Side-chain edits in an antibody Fv modelled against a transporter

The target was a protein annotated as a transporter, of which the sequence used here may be a single domain. The site was largely helical and rich in lysine and arginine, with a few loop residues at its margins.

Target sequence: MTEQNTNPLHGVTLEQILNTLVQHYEWSGLAERIDIRCFKSDPSIKSSLTFLRKTPWAREKVEKLYVKLMRTKRPL

Starting antibody Fv: VH: QITLKESGPTLVKPTQTLTLTCTFSGFSLSTIGIEVSWIRQPPGKALEWLALISWEDNKVNNPSLKSRLTVTKDTSKNQVVLTMTNMDPVDTATYYCARSVDIVSFEYWGQGTLVTVSS VL: DIQMTQSPSSLSTSVGDRVTITCRASQGISDLFAWYQQKPGKAPKLLIYEASTLQSGVASRFSGSGSGTDFTFTISSLQPEDVATYFCQQELQLPYTFGQGTKLEIK

A model of the two together, with the target as the first chain:
């Protein structure tokens, strides 16, 4: 059992994270922030999820970007 | 070249409303991922984050002060404005505006403006 | 709110010495953490973000490490121009919070 319940990403799927990021940043904005090929070359949700699920360092960058984005969308 | 500069009164009487303007150049607040924050520092004390406004026009105030703070922007003038009501001598501080982008913390700061609250 | 506690509050040492400053978060913040330098009468300057990533234009003698709750800032060889107050910041959640600062002086 992991201690991920203290993670601000608790209850949010990687697909939900990616959809939110693409909606706000678009693919080009996302590619500027996270330098991976699947965001640059013929990007799609499906291909990006496949890559991110296999690539922990890239997934971590995506998750951090999402956390930073979401803190401005939740009133204190 | 990215710059920010705070402007406004340097002396305010207790109970008055403070209005500070952050004028910036070298970036647009409509650029995706950009946030501008107001941060203050009482003399010799820690920095305190006050409020931010984002490229999406989301506004967040520090809960400890939220009813006193209003932040707005004018993208055409490259300005962010902080209004703080009911000033008190404990609010004496240097007030900064600062820019952040996504994964980089506050990489650009204004020079700061000291606001003294005194009779 | 997440409290950030720095140690020591002040430090006086010699040019060429290794300087170590620590910062502890009241809860886990992963590596969403930054170090700043502030000289008297000046705005803060970002040195390190994401706990260990050196900001562009910052001298290589500065470094940071840590994740979770315990973070360390190091100057490998103190230079005269490094006299300043150093402080940490968490950026996991709002409100952003800062450490009280460590005043660094040269003997």
């Amino acid at each position: 059992m992991t201690e991920q319940n203290t993670n601000p990403l608790h209850g949010v799927t990687l697909e939900q994270i990616l959809n939110t990021l693409v909606q706000h940043y678009e693919w080009s904005g996302l590619a500027e922030r996270i330098d991976i090929r699947c965001f640059k070359s013929d990007p799609s949700i499906k291909s990006s999820l496949t890559f991110l699920r296999k690539t922990p360092w890239a997934r971590e960058k995506v998750e951090k970007l999402y956390v930073k984005l979401m803190r401005t969308k939740r009133p204190l | 070249q990215i710059t920010l500069k705070e402007s406004g009164p340097t002396l305010v009487k207790p109970t008055q409303t403070l209005t500070l303007t952050c004028t910036f150049s070298g970036f647009s607040l409509s650029t995706i991922g950009i946030e501008v924050s107001w941060i203050r520092q009482p003399p010799g004390k820690a920095l305190e984050w006050l409020a931010l406004i984002s490229w999406e026009d989301n506004k967040v105030n520090n809960p400890s002060l939220k009813s006193r703070l209003t932040v707005t922007k004018d993208t055409s003038k490259n300005q962010v404005v902080l209004t703080m009501t009911n000033m008190d001598p404990v609010d004496t501080a240097t007030y900064y505006c600062a820019r952040s982008v996504d994964i980089v913390s506050f990489e650009y700061w204004g020079q700061g403006t000291l606001v003294t609250v005194s009779s | 709110d997440i409290q950030m506690t720095q140690s020591p509050s002040s430090l006086s040492t010699s040019v060429g010495d290794r300087v170590t400053i620590t910062c502890r978060a009241s809860q886990g913040i992963s590596d969403l953490f930054a170090w700043y330098q502030q000289k008297p009468g000046k705005a803060p300057k970002l040195l390190i973000y994401e706990a260990s990533t050196l900001q562009s234009g910052v001298a290589s003698r500065f470094s940071g490490s840590g994740s979770g709750t315990d973070f360390t800032f190091t100057i490998s060889s103190l230079q005269p121009e490094d006299v300043a107050t150093y402080f940490c910041q968490q950026e996991l959640q709002l409100p952003y919070t800062f450490g009280q600062g460590t005043k660094l002086e040269i003997k």

Residues were numbered sequentially along each chain. All structures and effects described here came from computational prediction, and none was measured. Each mutant was made from and compared with the baseline, meaning the best design up to that point.

In the starting model, the heavy chain contacted target His24, Tyr25 and Arg33 and several residues between Leu65 and Leu76. The light chain met target Lys64, Val67, Lys68, Arg71 and Leu76.

Light Y96W ranked worse than the starting design. In CDR-L3, Tyr96 had hydrogen-bonded to target Arg71 and rested against it. Tryptophan is larger and lacks the hydroxyl, but the mutant could not be placed reliably, so poor fit remained a conjecture.

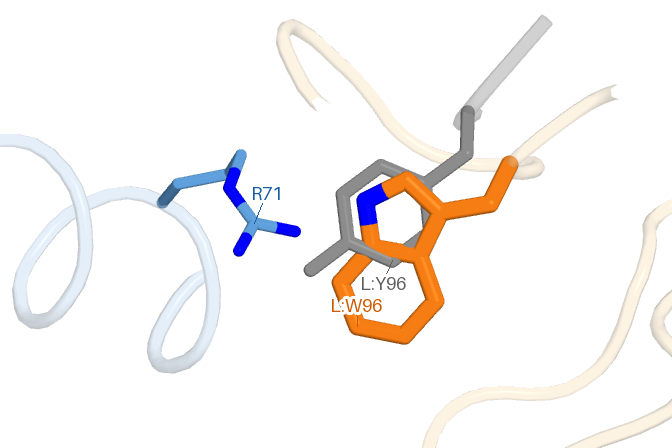
Light Y96W beside target Arg71, with the old side chain gray, the new one orange and the target residue blue. Dashes in these pictures mark polar contacts in a single prediction; the description keeps to bonds found in a majority of the models.

Heavy D102P was predicted to destabilize the complex. Asp102, in CDR-H3, had formed a salt bridge with target Arg33, a hydrogen bond to Tyr25 and a backbone hydrogen bond with Lys68, while packing against Arg33 and Leu65. The mutant's pose was uncertain, although proline would remove the charge and constrain the loop.

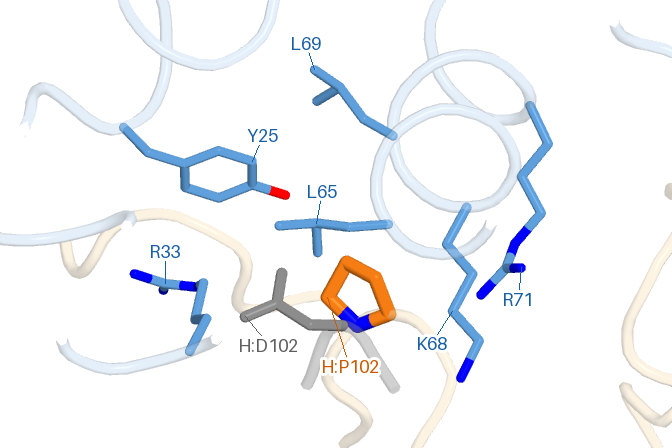
Heavy D102P laid onto the earlier pose, with target Tyr25, Arg33, Leu65 and Lys68.

Light Y96L ranked far better and became the baseline. Leucine gave up the hydrogen bond to target Arg71 and only grazed that residue, while heavy Glu35 exchanged its contact with target Thr72 for a salt bridge to Arg71. Light Glu50 also gained a salt bridge to target Lys64, and light Leu94 reached target Thr72. Removing the ring may have given the arginine room to pair with an acid.

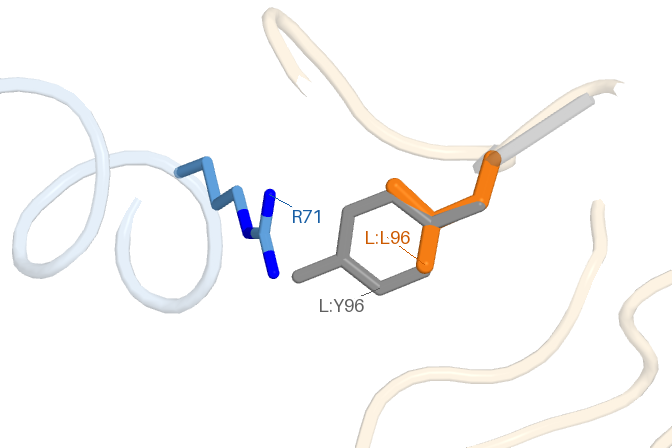
Light Y96L beside target Arg71.

With heavy N58L, predicted affinity was much lower. Asn58 of CDR-H2 had lain just within reach of target Thr72 and Lys73, and leucine kept only a faint contact with Thr72. So small a change in contacts hardly explained the loss, though a hydrocarbon may have been ill suited to these polar neighbours.

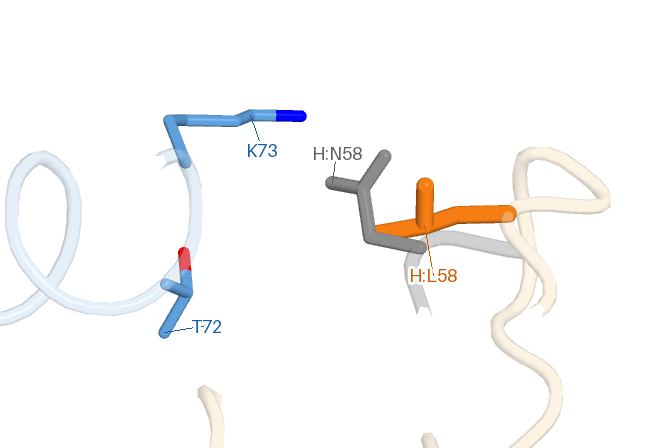
Heavy N58L with target Thr72 and Lys73.

Heavy G33M underperformed badly in silico. Gly33, in CDR-H1, had only brushed target Tyr25 and Arg33, and no dependable pose emerged for the mutant. There may have been no space for a side chain here.

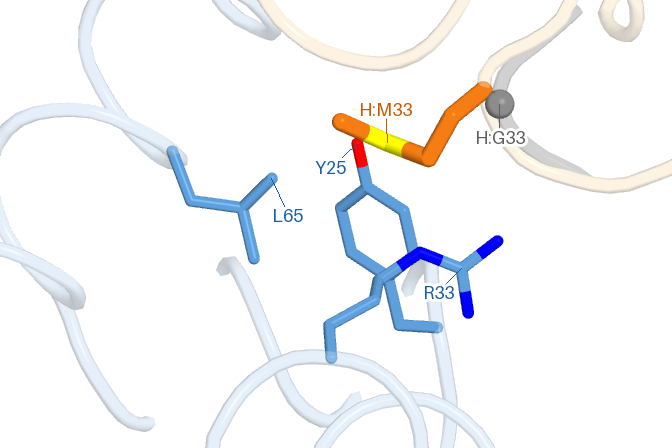
Heavy G33M laid onto the earlier pose, with target Tyr25, Arg33 and Leu65.

Light E50W was predicted to destabilize the complex greatly. In CDR-L2, tryptophan lay against target Lys61 and Lys64, where glutamate had made a salt bridge to Lys64. Aromatic rings can associate with lysine, but here that packing seemed a poor substitute for an opposite charge.

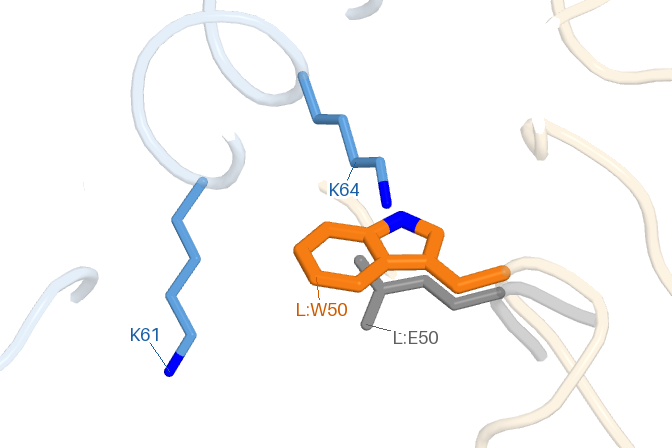
Light E50W with target Lys61 and Lys64.

The heavy W55I mutant ranked far worse. Trp55 of CDR-H2 had packed against target Leu69, whereas isoleucine held no consistent contact. Light Leu94 also lost target Thr72, although heavy Ile32 gained contact with target His24. Hydrophobic character apparently did not suffice without the reach of the indole.

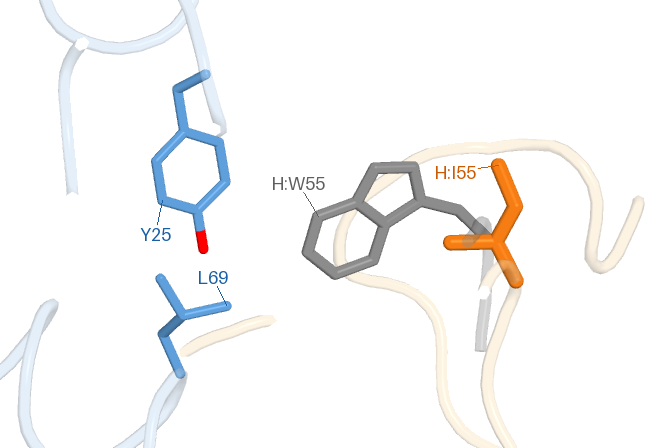
Heavy W55I with target Tyr25 and Leu69.

Predicted affinity was far lower for heavy I32E. In CDR-H1, Ile32 had leaned on target Tyr25 and made a backbone hydrogen bond with target Arg33. The mutant was not modelled with confidence, but a carboxylate would plausibly be a poor partner for the tyrosine ring, even with an arginine nearby.

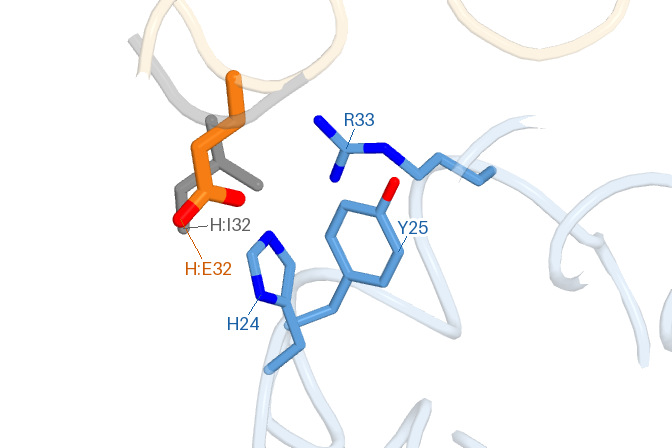
Heavy I32E with target His24, Tyr25 and Arg33.

Heavy I32Q ranked far worse than the baseline. Glutamine packed against target Tyr25 and Arg33 and hydrogen-bonded to the latter, so the contacts alone did not account for the result. Taken with the glutamate mutant, it suggested that this position favored a nonpolar side chain.

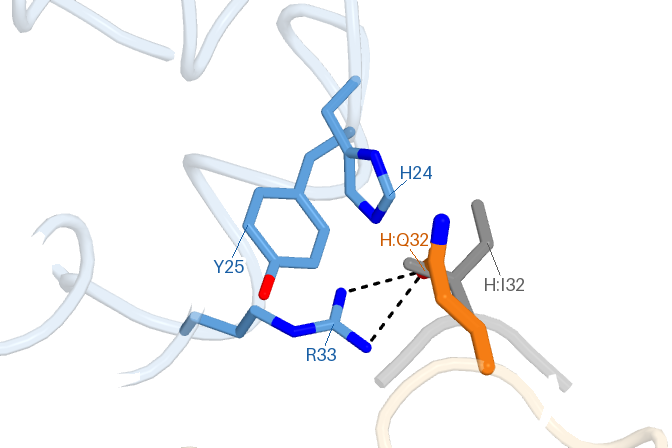
Heavy I32Q with target His24, Tyr25 and Arg33.

Light Q27T left predicted affinity essentially unchanged and was not retained. Gln27 of CDR-L1 had made only glancing contact with target Thr6, and threonine made none that persisted. There was probably little to lose at this edge of the interface.

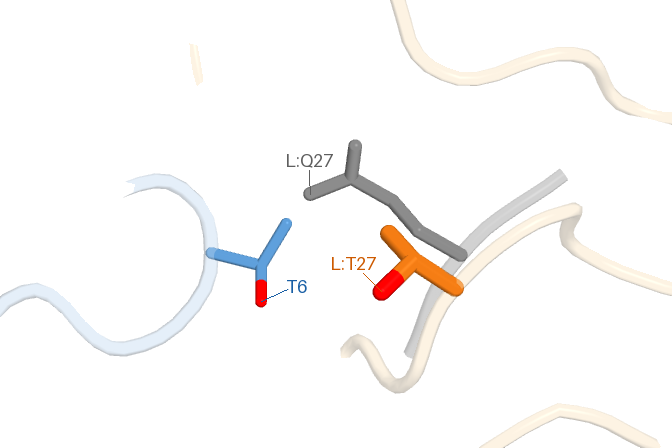
Light Q27T with target Thr6.

Heavy D102Y underperformed the baseline by a wide margin in silico. Tyrosine could not reproduce the aspartate's salt bridge to target Arg33, and its bulk may have crowded target Tyr25 and Leu65, although the pose was too uncertain to confirm this. Both replacements at this position pointed to a need for the small acid.

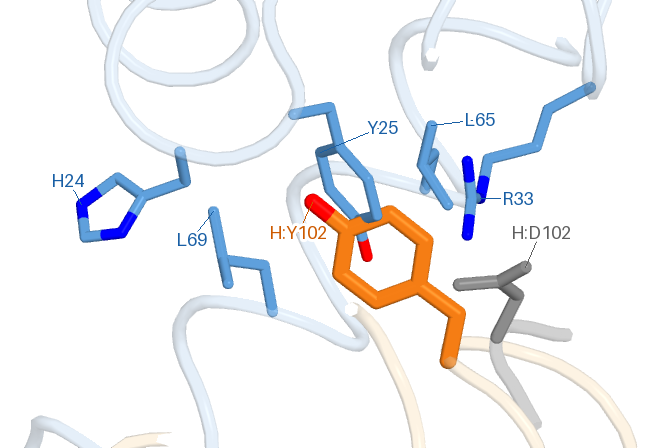
Heavy D102Y laid onto the earlier pose, with target Tyr25, Arg33 and Leu65.

Heavy G33N was predicted to be strongly destabilizing, and its placement near target Tyr25 and Arg33 was unresolved. Since polar asparagine and nonpolar methionine both fared poorly, the likelier requirement was the small size or backbone freedom of glycine.

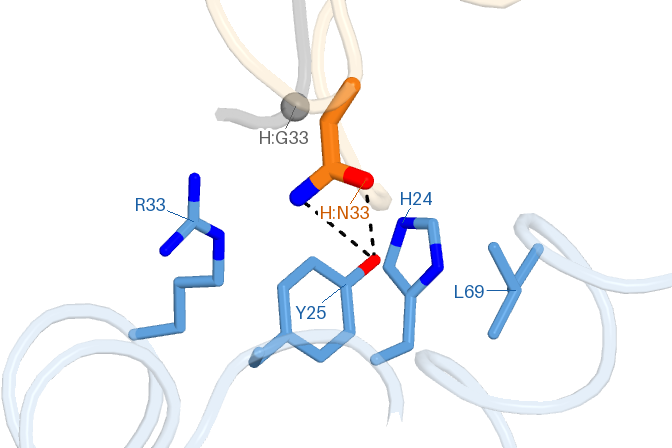
Heavy G33N with target His24, Tyr25, Arg33 and Leu69.

Light E91D gave higher predicted affinity and joined light Y96L in the baseline. This CDR-L3 residue kept its salt bridge to target Lys68 and its backbone hydrogen bond with target Arg71, and added a salt bridge to Arg71. Shortening the side chain by one methylene appeared to set the carboxylate where it could serve both basic residues.

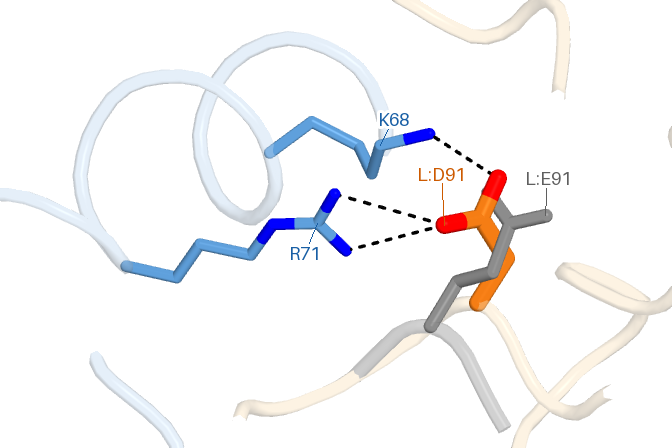
Light E91D with target Lys68 and Arg71.

The light Q27Y mutant ranked about level with the baseline, which was kept. Glutamine had skimmed target Glu3 in that model, while tyrosine settled against target Thr6. As with threonine, altering contact with the target's N-terminal segment seemed to matter little.

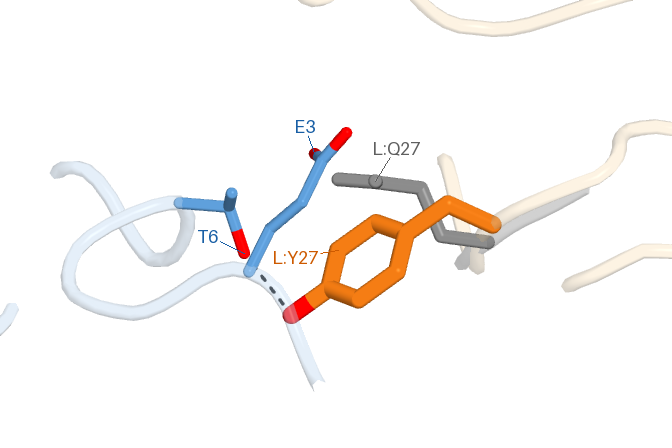
Light Q27Y with target Glu3 and Thr6.

Light L96F lowered predicted affinity sharply. Phenylalanine restored packing against target Arg71, and heavy Ile103 gained contact with target Lys68, so lost contacts were not the explanation. Leucine had now ranked above all three aromatic residues tried here, suggesting that a ring hindered the best arrangement of the arginine.

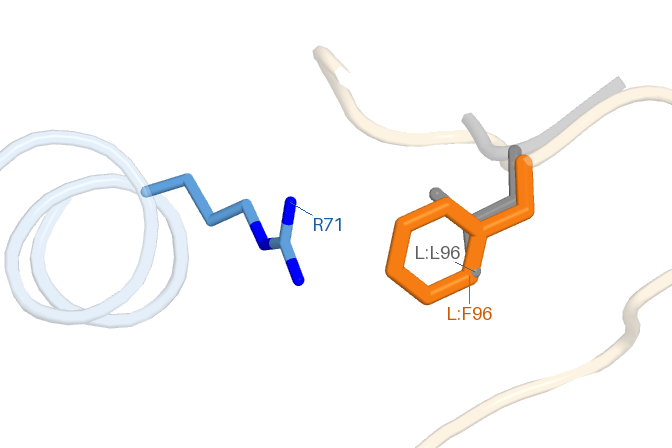
Light L96F beside target Arg71.

Heavy N58D was predicted to stabilize the complex and was carried forward. In the baseline, Asn58 had simply rested on target Thr72. Aspartate kept that contact, added a hydrogen bond to Thr72, and both packed against and formed a salt bridge with target Lys73. Because the two side chains are nearly the same shape, the gain probably came from charge, consistent with the poor showing of leucine.

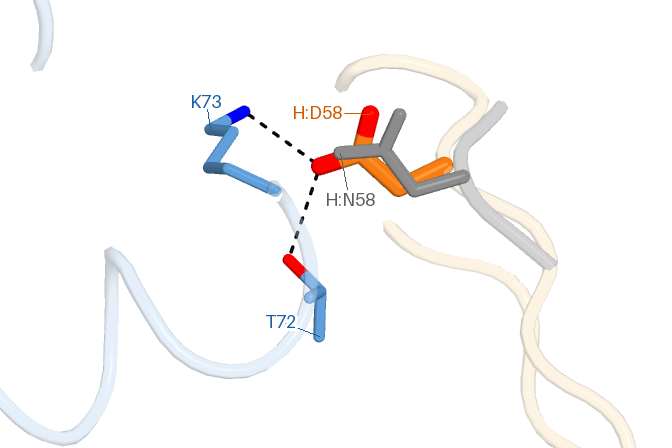
Heavy N58D with target Thr72 and Lys73.

The best design overall was light Y96L + light E91D + heavy N58D. It ranked far better than the start, and its interface was predicted with confidence.

Final design: VH: QITLKESGPTLVKPTQTLTLTCTFSGFSLSTIGIEVSWIRQPPGKALEWLALISWEDDKVNNPSLKSRLTVTKDTSKNQVVLTMTNMDPVDTATYYCARSVDIVSFEYWGQGTLVTVSS VL: DIQMTQSPSSLSTSVGDRVTITCRASQGISDLFAWYQQKPGKAPKLLIYEASTLQSGVASRFSGSGSGTDFTFTISSLQPEDVATYFCQQDLQLPLTFGQGTKLEIK

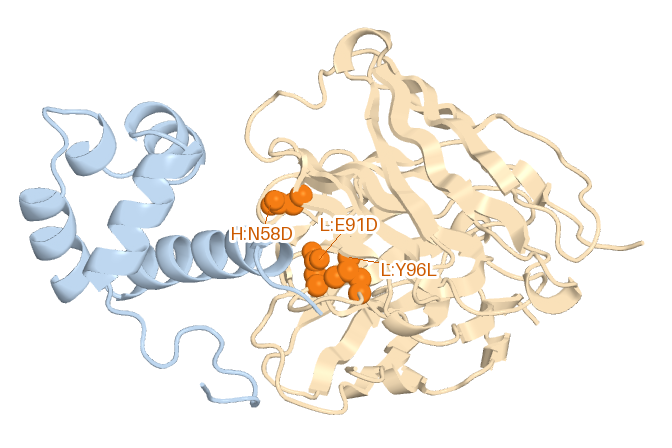
The final complex, with the target pale blue, the binder pale orange and the side chains changed from the start as orange spheres.

Overall, the predictions favored a binder that met this target's basic residues with well-placed acids. On the heavy chain, Asp102 paired with target Arg33, Glu35 with Arg71, and Glu56 and Asp58 with Lys73. On the light chain, Asp31 and Glu50 paired with target Lys64, and Asp91 with Lys68 and Arg71. Heavy Glu35, heavy Glu56 and light Asp31 were never varied, so their roles rested on modelled contacts alone.

Around these charges, the models preferred nonpolar isoleucine at heavy 32 against target Tyr25, glycine at heavy 33, the large tryptophan ring at heavy 55 against target Leu69, and leucine at light 96. Light 27 was indifferent to the edits tried. The changes to avoid were an aromatic ring at light 96, a polar residue at heavy 32, added bulk at heavy 33, a smaller side chain at heavy 55, and uncharged replacements for the acids at heavy 58, heavy 102 and light 50.